# Designing a nanobody against ALKBH7

A tryptophan, set in a loop among several aspartates, is the landmark of this site on mitochondrial alpha-ketoglutarate-dependent dioxygenase alkB homolog 7 (ALKBH7), from a jawed vertebrate. The binder is a 122-residue nanobody. Every structure and binding effect here comes from computation, not measurement.

Target sequence: MKGLLAALKRAHSLAVYICRSCHAQSIELSLKNHHELMVGSSRELLQKLGSQVEVRTGFITEEEEAALVQELEPGLKKKRYEFDHWDDAIHGYRETERLSWGPACEQILNRVRSVAFPEGSPLLGPVHILDLDKNGYIKPHVDSVKFCGSTIAGLSLLSDSIMRLVKEDHSQEWLDLLLSRRSLYIIRDQARYNYTHEILKDEDSFFNGRRVPRQRRISVICRNLPV

Starting nanobody: QVQLQESGGGLVQAGGSLRLSCAVSGSIDSILSMDWYRQAPGKQRELVASLKYNGRTKYADSVKGRFTITRDNAKNTVYLQMNSLKPEDTAVYYCHARLAPRTPDEPPEDYWGQGTQVTVSS

Folding the sequences together gives this model.
């Protein structure tokens, strides 16, 4: 009779252990995907950041990429690439902003929003379109904390690229994200606030010692508002 | 669909400061940027400072480090803080808003204030 209470405690502990084991397995699968898409200064950093940095390969199809590019090209092609000092952080670029989209592109953006942002999170209305020339790049920076919230989510169109995050005042803490063509990246919380992010120029574009050629890259960037 | 009302211009001695204000009313959710332009007598209107919807700023080289553009979202007001003013800053200053087009095929819409005079005496 006295073993029944111990057996009940064991059954409860086993259920909690099974839940933690499923959680640990999910974390391990996430870290495995991070190894293929992320390289950090330490394994502890990758574990610490966890889901604060994500790269989802093949998030959009070739047809979806074509739809986005088709809608954006007329407006972008009218602009010249900026190579001078108009923006301190961005070189070899042209840009536009969109509030309204055709139905197909709106569905793609709604999928981005549903994955990246909590339900009910107030979103920054205009979507930022950044077209980098093949020789274009983005210097290390942190987005405005006054105007932009805790989450940045971007689609990578036309080219693979490397995003580098470096912890402010702790340059030994860094990670590289492999942003494959048609992938979605998401940067949240500490990774968004306490790390600079940059897009490497072609001559520096190496991931895990492997060359990642840079071509013209269009990013479609969604942000939420500060709380 | 927005209305812009500038204030804060005037006469100031070289080395002095002024803060220009631009009250914004109407459909602010579609604003892509708020900007300050200036036009000196006999010269073309030039961009002085730009504040994008996402907080990015741009400045003319002639004003970098001296001028600061900011926005108070609660008051729907955009400011230009002008420090270390020089006689060459003398101009009519215009508030400008660029709005997103309603459809992908339409151009952006531009709205202008009536301008406020800034005069910097030596």
């Amino acid at each position: 009779m006295k073993g029944l209470l111990a057996a009940l405690k064991r059954a409860h502990s086993l259920a909690v252990y099974i839940c933690r084991s499923c959680h640990a397995q999910s974390i391990e699968l996430s870290l495995k995907n991070h190894h293929e898409l992320m390289v950090g200064s330490s394994r502890e950093l990758l574990q610490k950041l966890g889901s604060q940095v994500e790269v989802r390969t093949g998030f959009i199809t070739e047809e979806e990429e074509a739809a986005l590019v088709q809608e954006l090209e007329p407006g972008l092609k009218k602009k010249r690439y900026e190579f001078d000092h108009w923006d301190d952080a961005i070189h070899g670029y042209r840009e536009t902003e969109r509030l309204s989209w055709g139905p197909a592109c709106e569905q793609i953006l709604n999928r981005v929003r549903s994955v990246a942002f909590p339900e009910g999170s107030p979103l920054l209305g205009p979507v930022h379109i950044l077209d980098l020339d093949k020789n274009g790049y983005i210097k290390p920076h942190v987005d405005s904390v006054k105007f932009c919230g805790s989450t940045i989510a971007g689609l990578s169109l036309l080219s693979d690229s490397i995003m580098r995050l470096v912890k402010e005042d702790h340059s030994q803490e860094w990670l590289d994200l492999l942003l494959s063509r048609r992938s979605l990246y998401i940067i949240r919380d500490q990774a968004r606030y306490n790390y600079t992010h940059e897009i490497l120029k072609d001559e520096d574009s190496f991931f895990n010692g492997r060359r990642v050629p840079r071509q013209r890259r269009i990013s479609v960037i969604c942000r939420n508002l500060p709380v | 669909q927005v209305q812009l009302q500038e204030s804060g211009g005037g006469l100031v001695q070289a080395g002095g400061s002024l803060r220009l204000s631009c009250a914004v009313s109407g459909s602010i959710d579609s604003i892509l940027s708020m900007d300050w332009y200036r036009q000196a007598p006999g010269k073309q209107r030039e961009l002085v400072a730009s504040l994008k919807y996402n907080g990015r700023t741009k400045y003319a080289d002639s004003v970098k480090g001296r001028f600061t553009i900011t926005r108070d979202n609660a008051k729907n007001t955009v400011y230009l803080q002008m420090n270390s003013l020089k006689p060459e800053d003398t101009a009519v200053y215009y508030c400008h808003a660029r709005l997103a087009p309603r459809t992908p095929d339409e151009p952006p819409e531009d709205y202008w204030g009536q301008g406020t005079q800034v005069t910097v005496s030596s």

Numbering runs sequentially along each chain, with no antibody scheme. Each variant carries substitutions in the nanobody and is compared with the current lead, the best design so far.

1. Q: G55 in the binder's CDR2 grazes target S144 and F147. How is G55E expected to bind relative to the starting design? A: Likely far worse. No reliable pose emerges, perhaps because this spot needs glycine's small size or backbone flexibility.

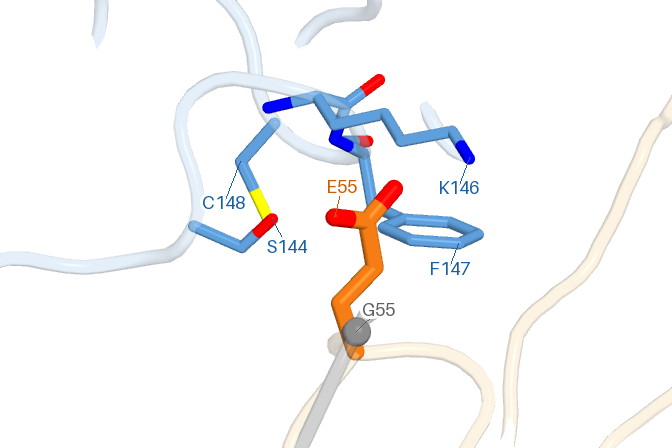
G55E near target S144, K146, F147 and C148, with the old side chain gray, the new one orange and target residues blue. These views use one predicted model apiece and draw its polar contacts as dashes; the text counts only contacts that most of the models share.

2. Q: Y59 in CDR2 lightly touches the landmark tryptophan, target W86. Does Y59Q retain less affinity? A: Yes, much less is predicted. The variant has no convincing placement, and such a faint original contact does not explain so large a loss.

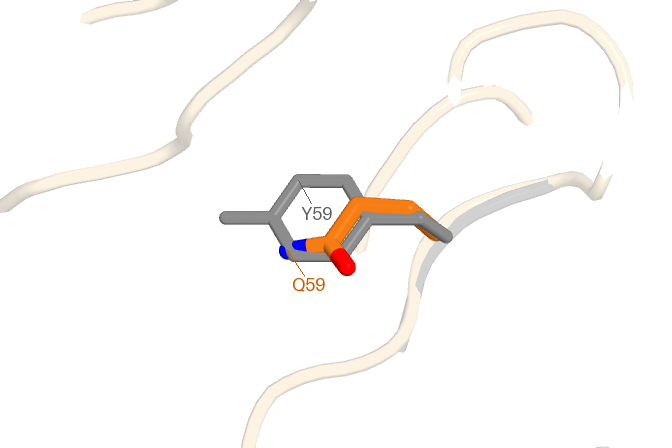
The Y59Q substitution in CDR2.

3. Q: Y53 in CDR2 rests against target E97, L124 and P126 and hydrogen-bonds to the backbone of P126 and H128. What does Y53H do to binding? A: It sharply impairs predicted binding, leaving the pose uncertain. The smaller, more polar ring probably covers this partly hydrophobic patch poorly.

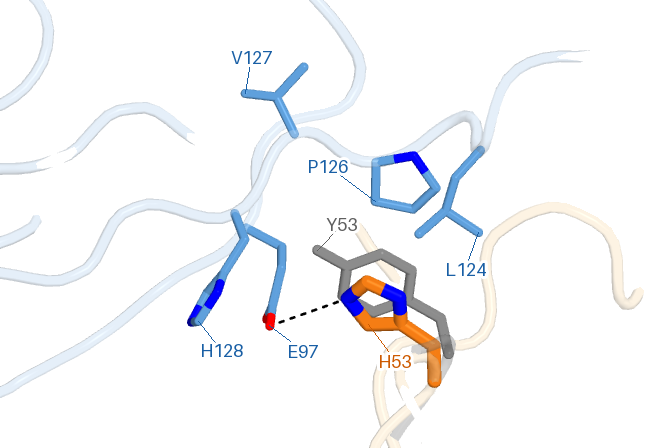
Y53H with target E97, L124, P126 and H128.

4. Q: R102 in CDR3 hydrogen-bonds through its backbone to target S100. What is the expected outcome of R102L? A: Binding likely improves, and this becomes the current lead. The backbone bond persists, so the contacts do not explain the gain. Shedding arginine's long, charged side chain may help.

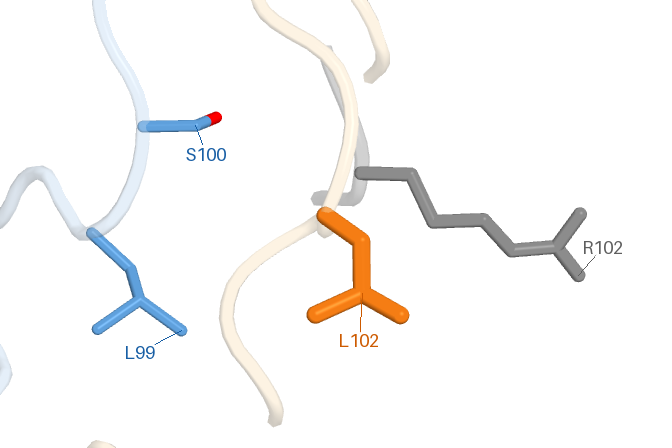
R102L beside target L99 and S100.

5. Q: Binder Y53 still lies against target E97, L124 and P126. Does Y53L retain less affinity than the current lead? A: Yes, far less in the prediction, with no dependable pose. Leucine is hydrophobic but branched, which suggests that the patch needs a broad, flat ring.

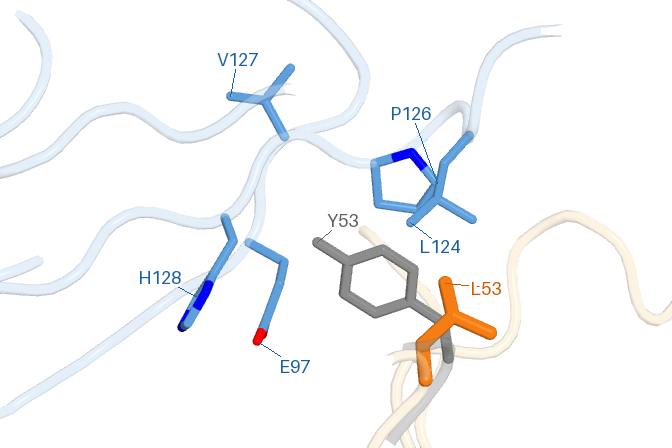
Y53L with target E97, L124, P126 and H128.

6. Q: Binder G55 skims target S144 and F147, while the backbone of binder L102 bonds to target S100. What does G55Y/L102Q do? A: It severely impairs modelled binding, and no clear pose forms. Crowding at position 55 would fit the G55E result, but this pair cannot separate the two effects.

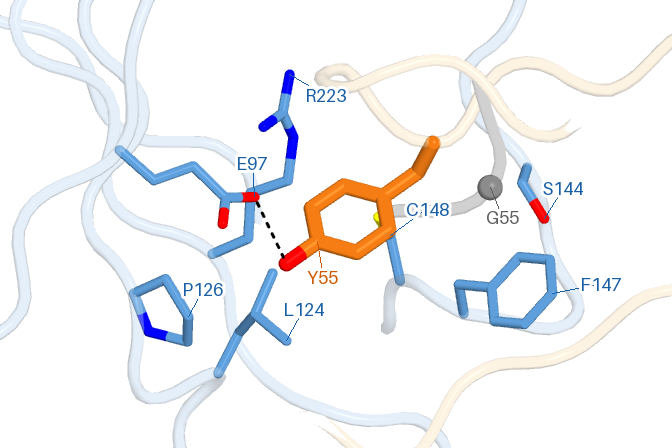
G55Y with nearby target residues, including S144, F147, C148 and R223.

7. Q: A100 in CDR3 sits against target L99. How should A100G compare with the current lead? A: Binding is likely comparable, and alanine stays. Glycine only brushes L99, but binder L32 now packs against that residue, possibly making up for the missing methyl group.

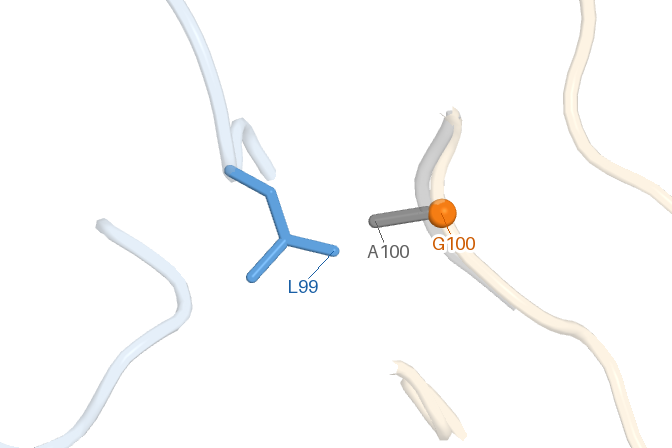
A100G beside target L99.

8. Q: D105 in CDR3 makes glancing contact with target R98. Does D105G retain less affinity? A: No, predicted affinity is about the same, and the substitution is not kept. Glycine makes a similarly faint contact, so the aspartate's charge seems to contribute little.

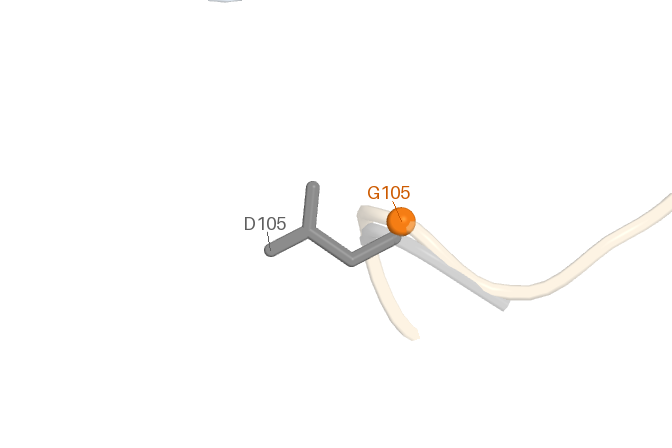
The D105G substitution in CDR3.

9. Q: P107 in CDR3 has no persistent contact with the target. What does P107D do to binding? A: It enhances predicted binding and joins R102L in the current lead. The aspartate forms a salt bridge with K78 on a target helix, and this added charge pair probably accounts for the gain.

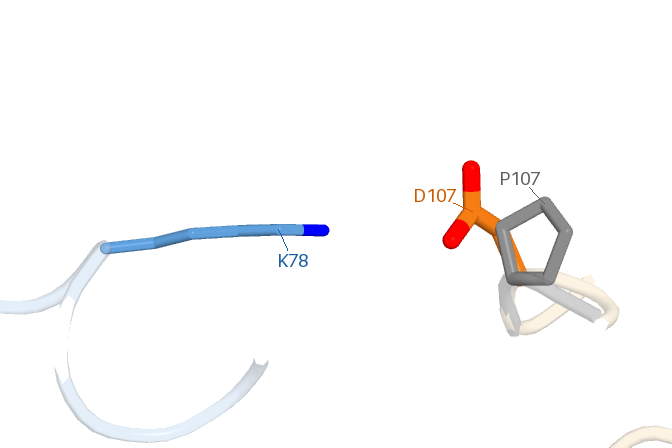
P107D with target K78.

10. Q: L32 in CDR1 nestles against target E97 and P126. What is the expected outcome of L32Y? A: Binding is likely much weaker, and the nanobody cannot be placed with confidence. Tyrosine may be too bulky for the space that leucine fills.

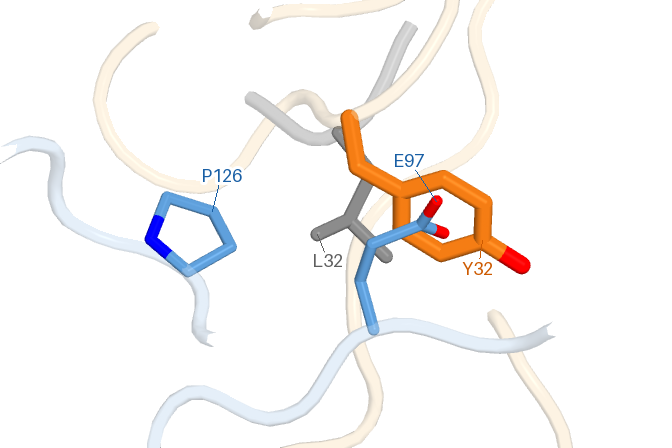
L32Y with target E97 and P126.

11. Q: In the current lead, binder L102 only grazes target S100. Does L102S retain less affinity? A: No, computed affinity is about the same, and leucine stays. Serine makes no lasting contact, which suggests that the earlier gain owed more to removing arginine than to adding leucine.

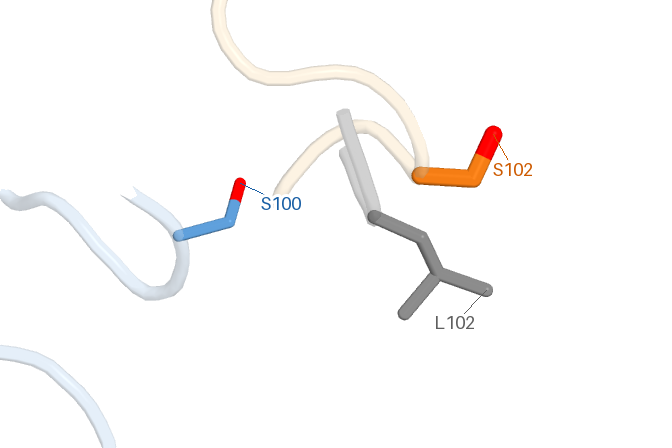
L102S beside target S100.

12. Q: Binder G55 remains just within reach of target S144 and F147. What does G55H do to binding? A: It greatly impairs predicted binding, with no trustworthy pose. Every variant with a side chain here has fared badly, consistent with tight space or a backbone shape that favors glycine.

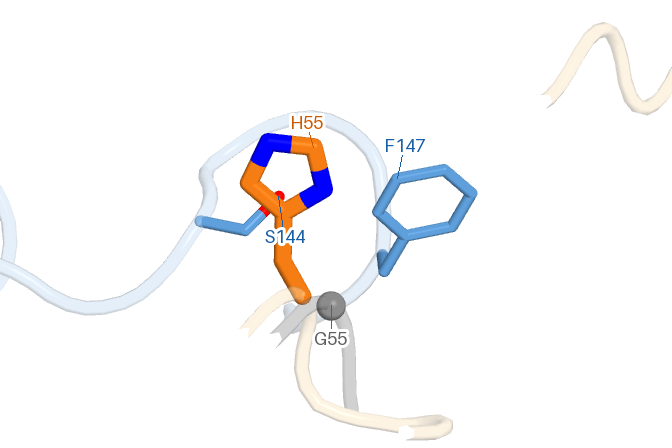
G55H with target S144 and F147.

13. Q: In CDR2, K52 forms salt bridges with target E95 and E97, while Y53 covers the patch around target P126 and bonds to its backbone. How should K52G/Y53F compare? A: Binding likely improves, and both substitutions enter the current lead. G52 loses the salt bridges, and F53 loses the hydrogen bonds but packs against target H128 as well as E97, L124 and P126. Elsewhere, binder R98 pairs with target E97, and binder Y59 gains a backbone-to-backbone hydrogen bond with target W86. The interface appears to resettle, though this variant alone cannot credit either substitution.

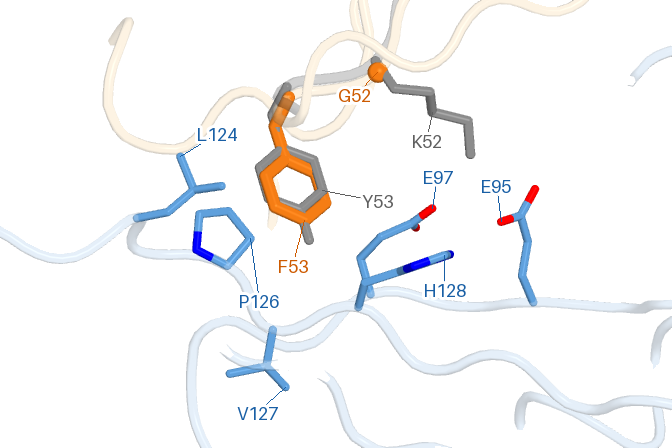
K52G/Y53F with target E95, E97, L124, P126 and H128.

14. Q: Binder F53 now contacts target E97, L124, P126 and H128. Does F53Y retain less affinity? A: Yes, it is predicted to retain less. Tyrosine recovers its hydrogen bonds to the target backbone but loses the packing against H128. With G52 present, phenylalanine is therefore preferred, perhaps because those bonds do not repay the cost of accommodating a hydroxyl.

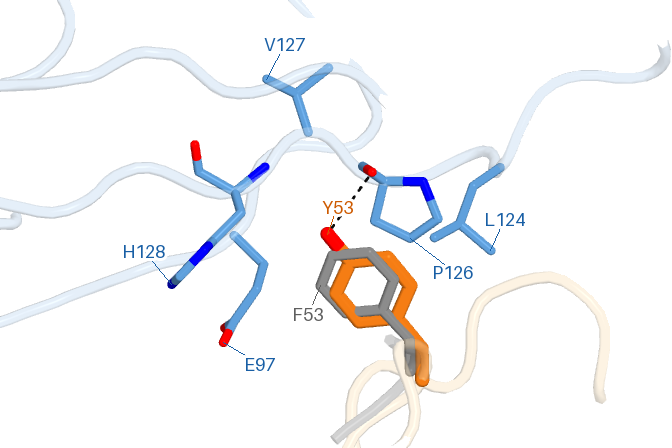
F53Y with target E97, L124, P126 and H128.

15. Q: I31 in CDR1 brushes target P126, part of the patch under binder F53. What does I31P/F53D do? A: It drastically impairs modelled binding, and no credible pose remains. Aspartate removes the ring and may repel target E97, while proline may distort CDR1. Either or both could be responsible.

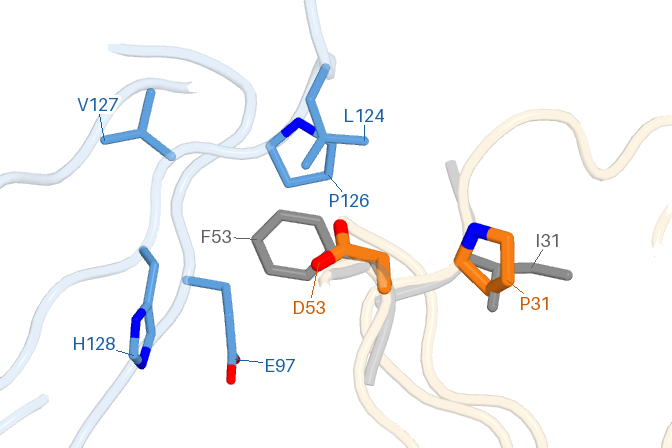
I31P/F53D overlaid on the earlier pose, with target E97, L124, P126 and H128.

16. Q: R56 in CDR2 lies against target D87 and I90 and forms salt bridges with D87 and E95. What is the expected outcome of R56H? A: Binding is likely far weaker. Histidine touches D87 and hydrogen-bonds to it, but the salt bridges and the I90 contact vanish. A shorter, mostly neutral side chain probably cannot span these acidic residues.

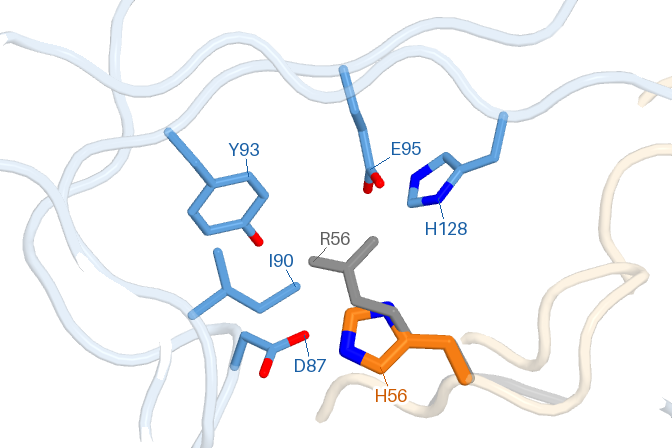
R56H with target D87, I90, Y93, E95 and H128.

17. Q: Binder Y59 shares a backbone hydrogen bond with target W86. Does Y59V retain less affinity? A: No, about the same is expected, and tyrosine stays. Valine preserves the bond, so the ring seems dispensable here. Glutamine's earlier loss may reflect its polarity or the different design it was tried in.

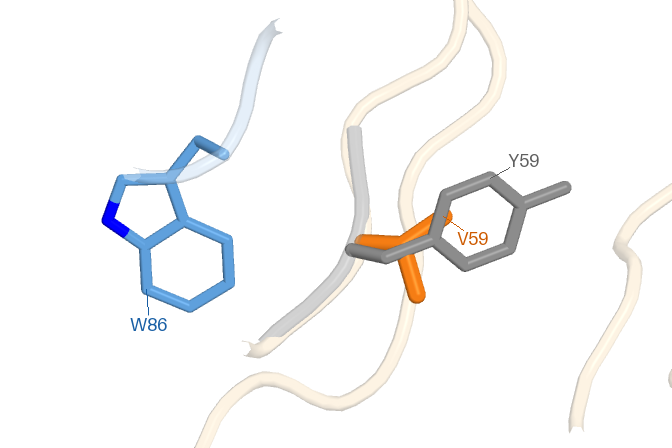
Y59V beside target W86.

## The resulting design

The best design overall carries K52G/Y53F/R102L/P107D. It is predicted to bind far better than the starting nanobody, with a confidently modelled interface.

Final sequence: QVQLQESGGGLVQAGGSLRLSCAVSGSIDSILSMDWYRQAPGKQRELVASLGFNGRTKYADSVKGRFTITRDNAKNTVYLQMNSLKPEDTAVYYCHARLAPLTPDEDPEDYWGQGTQVTVSS

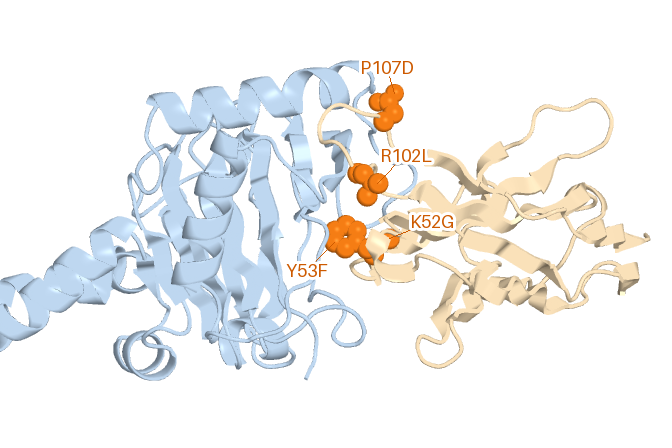
The final complex, with the target pale blue, the binder pale orange and the side chains changed by K52G/Y53F/R102L/P107D as orange spheres.

## What this target wants

The predictions favor a nonpolar aromatic ring at binder position 53, covering target E97, L124, P126 and H128, with binder L32 alongside. Glycine is favored at 55. It is also accommodated at 52, though its separate benefit is unproven.

They also favor positive charges facing the target's acidic residues: binder R56 with target D87 and E95, K58 with E95, K64 with D88, and R98 with E97. Of these, only R56 is tested directly. The charges reverse at binder position 107, where aspartate meets target K78.

Target W86 is held by binder L47, K58 and A60 and by the backbone at position 59, where tyrosine or valine serves. Binder positions 100 and 105 tolerate glycine, and 102 accepts leucine or serine.

The predictions argue against bulky side chains at 55, tyrosine at 32, histidine or leucine at 53, and histidine at 56. In the starting design at least, they also disfavor glutamine at 59 and arginine at 102.